The target is steroid delta-isomerase from Sphingomonas.

Target sequence: MPNPEKMIAAVHAYIAAFDAGDPDAVAALYAENATCEDPIGTPQHHGREAIRAFYTESMKTGAKLKLEGPIRVAGDYAVFPFSVNLHYEGSDKRIDVIDTFKFDDNDHVIEMKAYWGQINMHGF

Starting binder sequence: SVEEERKELREELRILLIMLNVEMAEEADKTEDDSPERLREILEEVKEYIRNGEQLTMEELKEIIAR

In silico complex, binder last:
């Protein structure tokens, strides 16, 4: 069973690693055979290496993440609201997102889904 | 300079497409030879989808770029 305190720590580590522009640190949170679906409804990235490549590309935007409310933990899942923020073209851009992290028995993320759509994009 | 302007506009397009969907960023490669004027048209059309809260599909993006 994944440990709730480790699950919460992983969410904070995820945000910190993304803000540091460190795709290796983000990928290390995932299991070898994990999936990442971001946003929901688009093709999944399968495996840690594909996930690393996804974050390498998304980090090129210079975006920063901010936790917007409490992290919910239930069963094997951590669910949390956050915002994606960047300053570009003289104005602030923002996406409001909810992620779900499902953890395996080794406290690695085995499944990630990011819930947002174009209506959640602001300032673009 | 025209070349600096093209570079800035292509970077803006790439960033915008990554923010929408990382897979869409590959379509920016098809704009390598586009003029600044054409790039502005593409950018404005994509931004209009966002402003209206509309989901841009890959097919629609390809049509915008191919015009």
């Amino acid at each position: 069973m994944p440990n709730p305190e480790k699950m919460i720590a992983a969410v904070h580590a995820y945000i910190a690693a993304f803000d540091a522009g460190d795709p290796d640190a983000v990928a290390a949170l995932y299991a070898e055979n994990a999936t990442c679906e971001d946003p929901i409804g688009t093709p999944q990235h399968h495996g840690r290496e594909a996930i690393r490549a996804f974050y390498t590309e998304s980090m090129k935007t210079g975006a920063k993440l901010k936790l917007e409310g409490p992290i919910r933990v239930a069963g094997d899942y951590a669910v949390f609201p956050f915002s994606v923020n960047l300053h570009y073209e003289g104005s602030d851009k923002r996406i409001d997102v909810i992620d779900t992290f499902k953890f395996d028995d080794n406290d690695h993320v085995i499944e990630m889904k990011a819930y947002w759509g174009q209506i959640n994009m602001h300032g673009f | 300079s025209v070349e600096e302007e093209r570079k800035e506009l292509r970077e803006e397009l790439r960033i915008l497409l990554i923010m929408l969907n990382v897979e869409m960023a590959e379509e920016a490669d098809k704009t390598e030879d586009d003029s600044p004027e054409r790039l502005r048209e593409i950018l404005e059309e994509v931004k209009e989808y966002i402003r209206n809260g509309e989901q841009l599909t890959m097919e629609e993006l390809k049509e915008i770029i191919a015009r």

All structures and binding outcomes described here are computed predictions rather than measurements.

## Trial 1

Val22Pro, at the start of the binder's second helix, is predicted to boost binding. The starting design cannot be placed reliably on the target, whereas Pro22 rests against target Phe54 and Glu57. Proline is well tolerated where a helix begins, and its ring may both stiffen this junction and complement the aromatic surface. The change enters the working design.

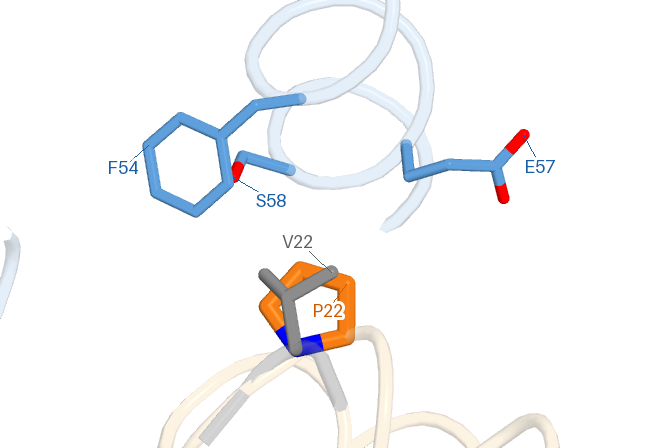
Val22Pro near target Phe54, Glu57 and Ser58, with the old side chain gray, the new one orange and target residues blue. Each close-up shows one of several predicted models, with close polar atoms joined by dashes; the text goes by what most predictions agree on, which may be fewer bonds.

## Trial 2

With Glu8Pro, Met19Trp and Leu20Gln in the first helix, predicted binding is weaker. Met19 had contacted target Thr61, Ala63, Ile95 and Phe124, and Leu20 target Gln118 and Met121, while Glu8 was peripheral. The variant has no dependable placement. A helix-breaking proline, a bulky tryptophan or a polar glutamine could each be responsible, and none is kept.

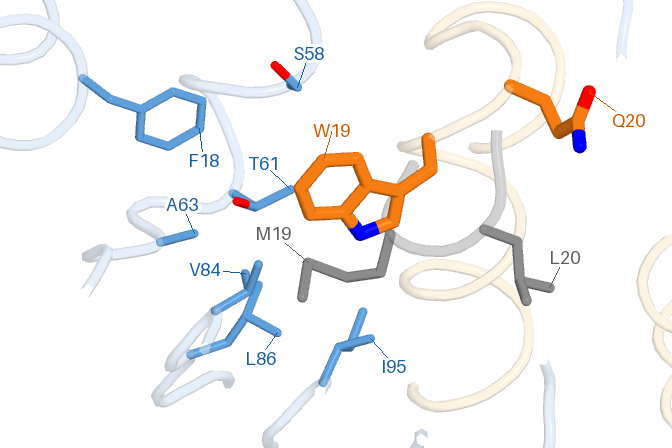
Met19Trp and Leu20Gln, with target residues including Thr61, Ala63, Leu86 and Ile95.

## Trial 3

Asn21Asp, in the loop between the first two helices, is disfavored by the calculation. Asn21 only grazes target Thr42, yet with aspartate the binding arrangement becomes uncertain. So light a contact does not explain the loss, although the added charge may be unwelcome here. Asn21 stays.

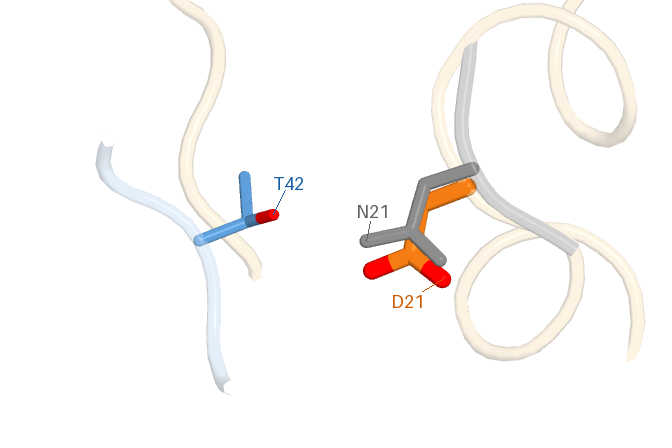
Asn21Asp beside target Thr42.

## Trial 4

Glu23Asp, in the second helix, is predicted to boost binding greatly. Glu23 makes only marginal contact with target His45, whereas Asp23 forms a hydrogen bond to it. The charge is unchanged, so the shorter, less flexible side chain probably positions its carboxylate better. The working design takes up Asp23.

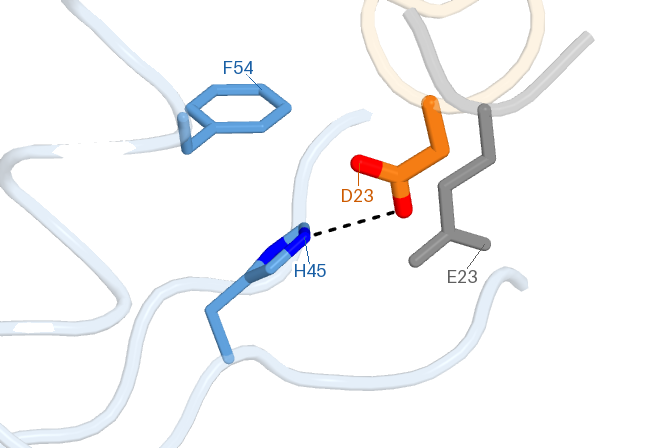
Glu23Asp with target His45 and Phe54.

## Trial 5

The Met19Ile variant is expected to be a weaker binder. Both side chains contact target Thr61, Leu86 and Phe124, but isoleucine meets Tyr88 instead of Ile95. Binder Leu16 gains contact with target Tyr88 and binder Lys47 forms a salt bridge with target Glu89, while binder Ile15 leaves target Thr61. The shorter, branched residue may reach less deeply into this largely hydrophobic site. Met19 is retained.

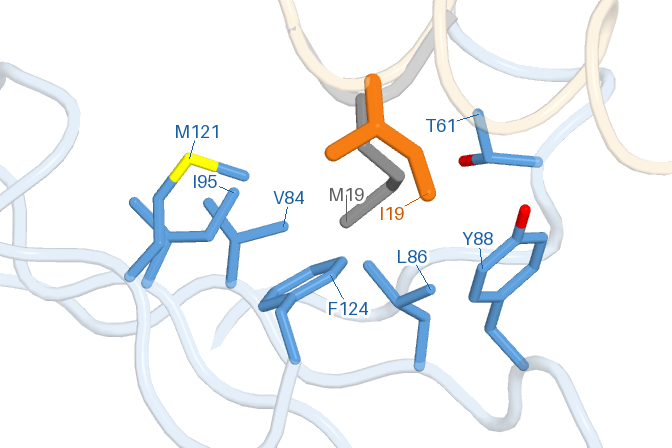
Met19Ile among target Thr61, Leu86, Tyr88, Ile95 and Phe124.

## Trial 6

When Met19Trp is paired with Tyr49Asn in the third helix, predicted binding is much weaker, and no reliable complex emerges. Tryptophan may be too large for the site methionine fills. However, Tyr49, which only brushes target Gln118, could support the binder's own fold, so the loss cannot be assigned to either change. Both are discarded.

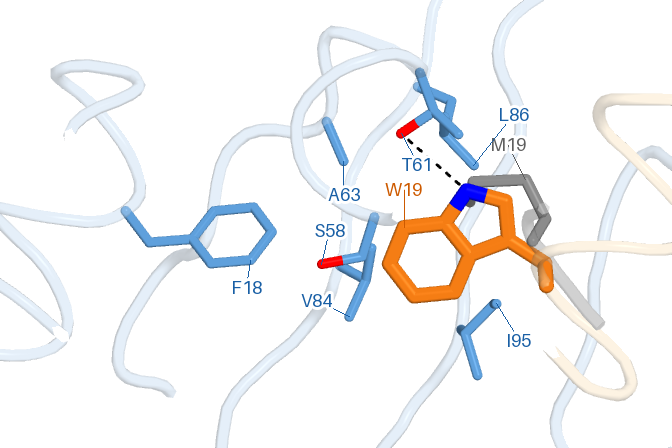
Met19Trp with target residues including Phe18, Thr61, Leu86 and Ile95.

## Trial 7

Leu20Tyr is strongly disfavored by the calculation. Leu20 lies against target Gln118 and Met121, but with tyrosine the binder has no well-defined position. A long, rigid aromatic side chain probably fits poorly in a space suited to leucine. The working design keeps Leu20.

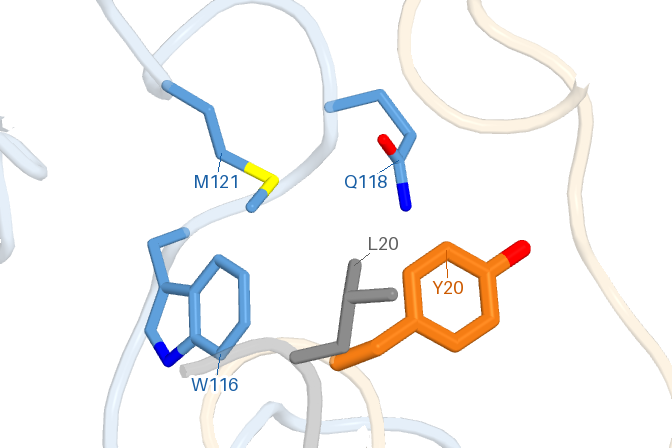
Leu20Tyr facing target Trp116, Gln118 and Met121.

## Trial 8

Together, Glu12Arg, Met19Ile and Glu26Lys are predicted to boost binding. In the first helix, Glu12 had placed a negative charge near target Glu89. Arg12 instead lies against that residue and forms a salt bridge, preserving the backbone hydrogen bond to target Tyr88 but no longer packing against it. Position 26, in the second helix, has no persistent target contact.

Ile19 repeats the contacts of trial 5, with the same shifts at binder Ile15, Leu16 and Lys47. Binder Ile18 also gains target Lys60, and binder Pro22 loses target Glu57. Because Met19Ile alone was disfavored, the charge reversal at position 12 is a plausible source of the gain, though it is not isolated here. All three changes are carried forward.

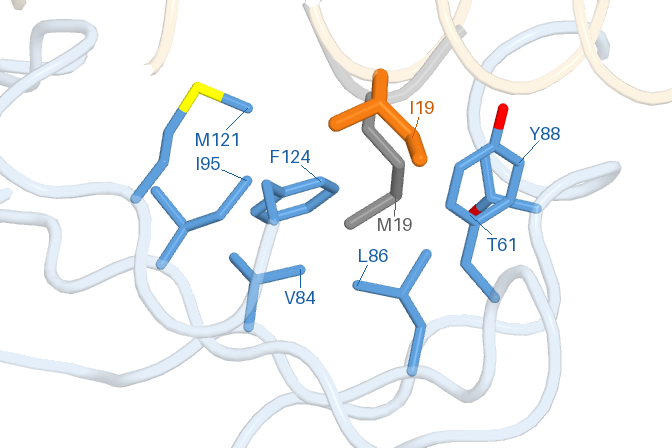
Met19Ile surrounded by target Thr61, Leu86, Tyr88 and Phe124.

## Trial 9

Predicted binding is stronger with Glu8Asp and Gln55Arg. Neither residue at position 8 engages the target consistently. Gln55, in a binder loop, only skims target Thr42 and Gln118, whereas Arg55 makes a hydrogen bond to the backbone of target Ile40. Arginine's reach may account for the gain, but the changes are not tested separately. Both join the working design.

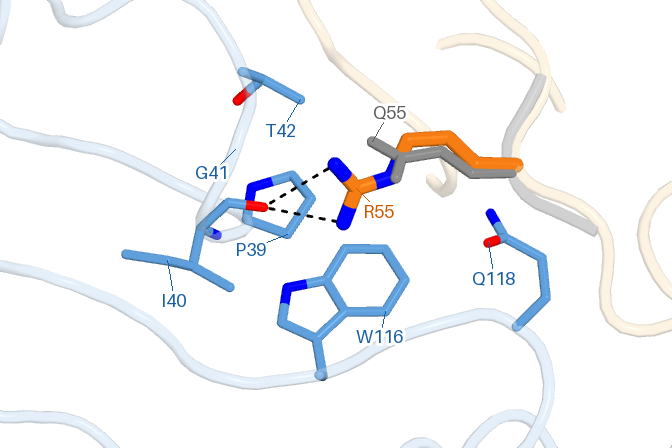
Gln55Arg beside the target loop from Pro39 to Thr42.

## Trial 10

The combination of Leu20Tyr, Asp29Glu and Glu48Gln is predicted to diminish binding. Positions 29 and 48, in the second and third helices, make no lasting target contact. Tyr20 keeps target Gln118 but loses Met121. Binder Ile18 leaves target Lys60, and binder Ile19 leaves target Thr61 and Leu86. Binder Arg12, Ile15 and Pro22 gain target Tyr88, Thr61 and Glu57, respectively, suggesting that the first helix shifts at Ile19's expense. None of the changes is adopted.

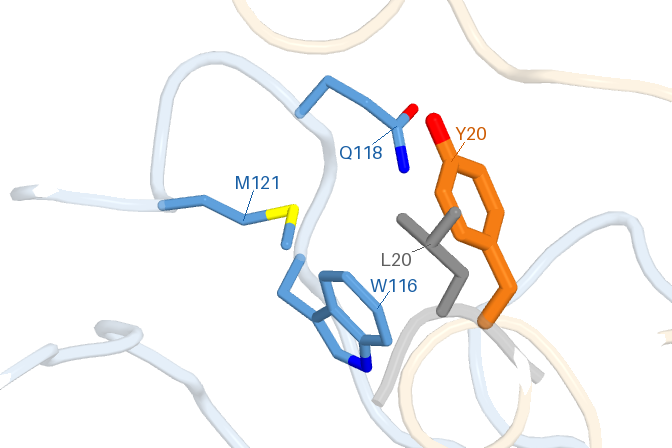
Leu20Tyr with target Trp116, Gln118 and Met121.

## Trial 11

Ile19Gly is expected to give a much weaker binder. Packing against target Thr61, Leu86, Tyr88 and Phe124 gives way to faint contact with Thr61, Ile95 and Trp116. Among other shifts, binder Arg14 pairs with target Glu57 but approaches the like-charged Lys60, and binder Ile18 and Pro22 lose target Lys60 and Ser58, respectively. Glycine probably leaves the hydrophobic site empty and loosens the helix. Ile19 stays.

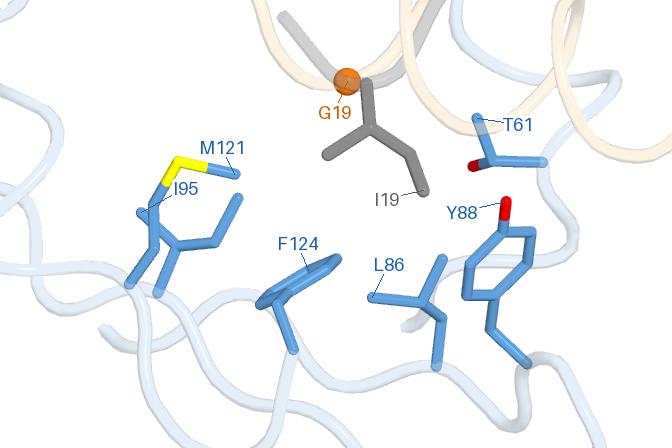
Ile19Gly with target Thr61, Leu86, Tyr88, Ile95 and Phe124.

## Trial 12

Asn52Arg, in the third helix, leaves predicted binding essentially unchanged. Neither side chain maintains contact with the target, so the new charge apparently finds no partner. Asn52 remains.

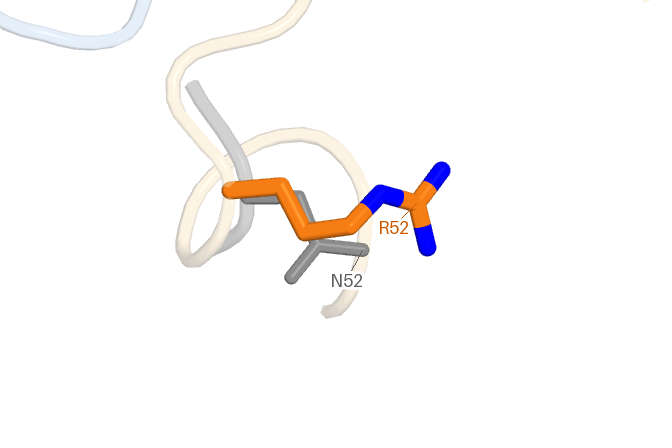
Asn52Arg, with no target residue near enough to be drawn.

## Trial 13

The calculation disfavors Lys47Glu, also in the third helix. The salt bridge with target Glu89 disappears, and Glu47 only grazes target Tyr88. Binder Leu20 loses target Gln118, which instead forms a backbone hydrogen bond with binder Arg55. The result suggests that Glu89 is best met by positive charge, and Lys47 is kept.

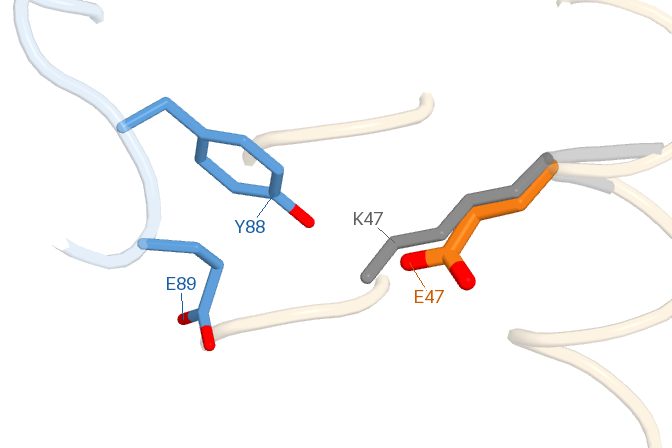
Lys47Glu near target Tyr88 and Glu89.

## Trial 14

With Arg12Met, predicted binding is weaker. Methionine preserves the backbone hydrogen bond to target Tyr88 and the packing against target Glu89, but cannot form the salt bridge. This single change indicates that arginine's charge contributes beyond its length. The working design retains Arg12.

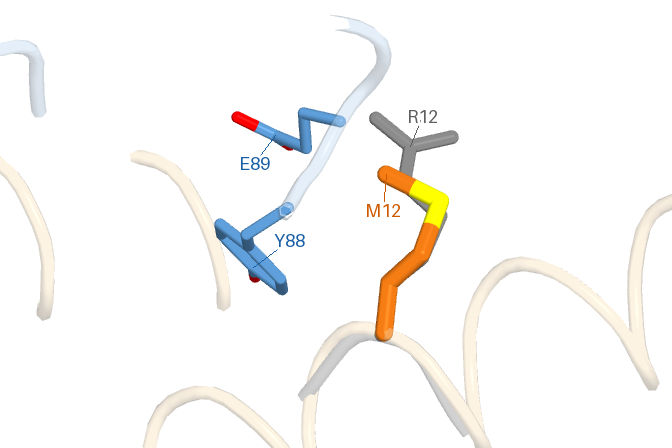
Arg12Met against target Tyr88 and Glu89.

## Trial 15

Leu20Tyr with Arg67Lys, at the binder's C-terminus, is predicted to diminish binding sharply. Position 67 has no stable target contact. Tyr20 again lacks target Met121, and binder Ile18 and Ile19 lose the same partners as in trial 10. Binder Arg12 and Ile15 gain target Tyr88 and Thr61, respectively, but binder Arg14 nears the positive charge of target Lys60. Given trial 7, tyrosine is the likelier cause. Neither change is kept.

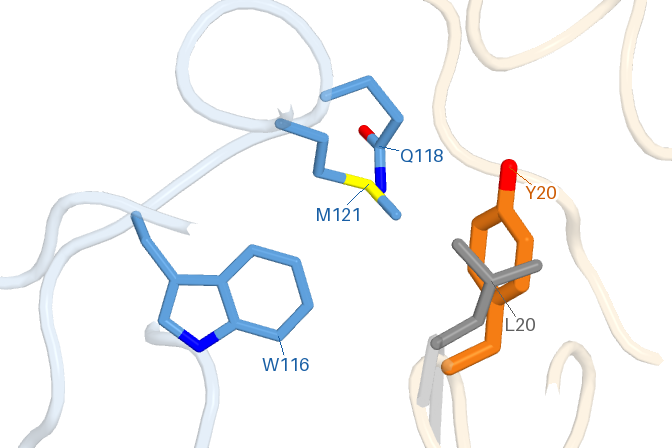
Leu20Tyr near target Trp116, Gln118 and Met121.

## Trial 16

The variant carrying Leu20Tyr, Asp29Glu and Arg67Lys is expected to be a far weaker binder. Positions 29 and 67 remain without sustained target contacts, and the gains and losses match trial 10, including the loss of target Met121 at position 20 and target Leu86 at position 19. These contacts do not explain why the penalty is larger here. The working design is unchanged.

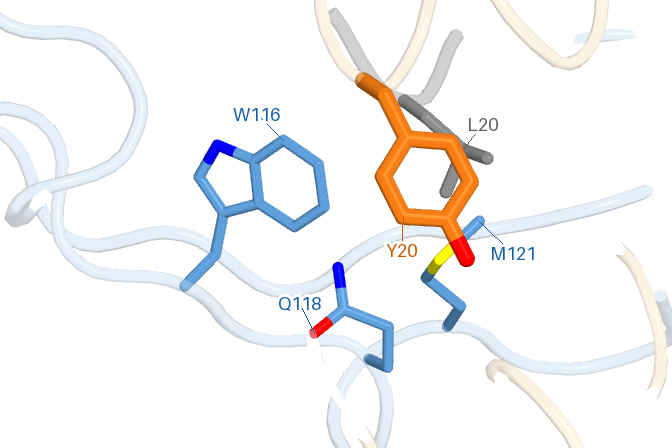
Leu20Tyr alongside target Trp116, Gln118 and Met121.

## Final design

The best design is that of trial 9, carrying Glu8Asp, Glu12Arg, Met19Ile, Val22Pro, Glu23Asp, Glu26Lys and Gln55Arg. Its interface is modelled confidently, and it is expected to be a much stronger binder than the starting design.

Final binder sequence: SVEEERKDLRERLRILLIILNPDMAKEADKTEDDSPERLREILEEVKEYIRNGERLTMEELKEIIAR

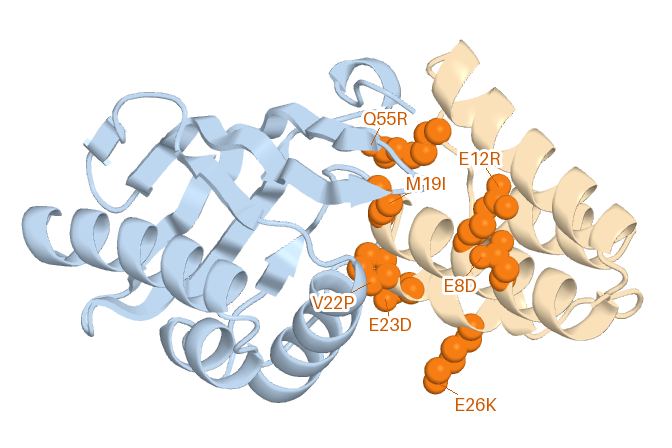
The final complex, with the target pale blue, the binder pale orange and side chains that differ from the start as orange spheres.

The predictions favor a hydrophobic first helix flanked by polar contacts. Binder Ile15 and Leu16 cover target Tyr88, Ile18 meets target Ser58, Lys60 and Thr61, and Ile50 in the third helix adds packing against target Met121 and Phe124. Position 19 is best served by a medium-sized hydrophobic side chain facing target Thr61, Leu86, Tyr88 and Phe124. Isoleucine is retained there, although methionine is favored in the only direct comparison. Position 20 favors leucine against target Gln118 and Met121, and position 22 proline against target Phe54 and Ser58.

Positive side chains at binder positions 12 and 47 are favored opposite target Glu89. Arg55 reaches the backbone of target Ile40, though its separate contribution is untested. Aspartate is strongly favored over glutamate at position 23, but its hydrogen bond to target His45 is not among the final contacts.

The calculations argue against glycine at position 19, tyrosine at 20, aspartate at 21 and removal of either positive charge near target Glu89. Tryptophan at 19 is also suspect, although it appears only alongside other changes.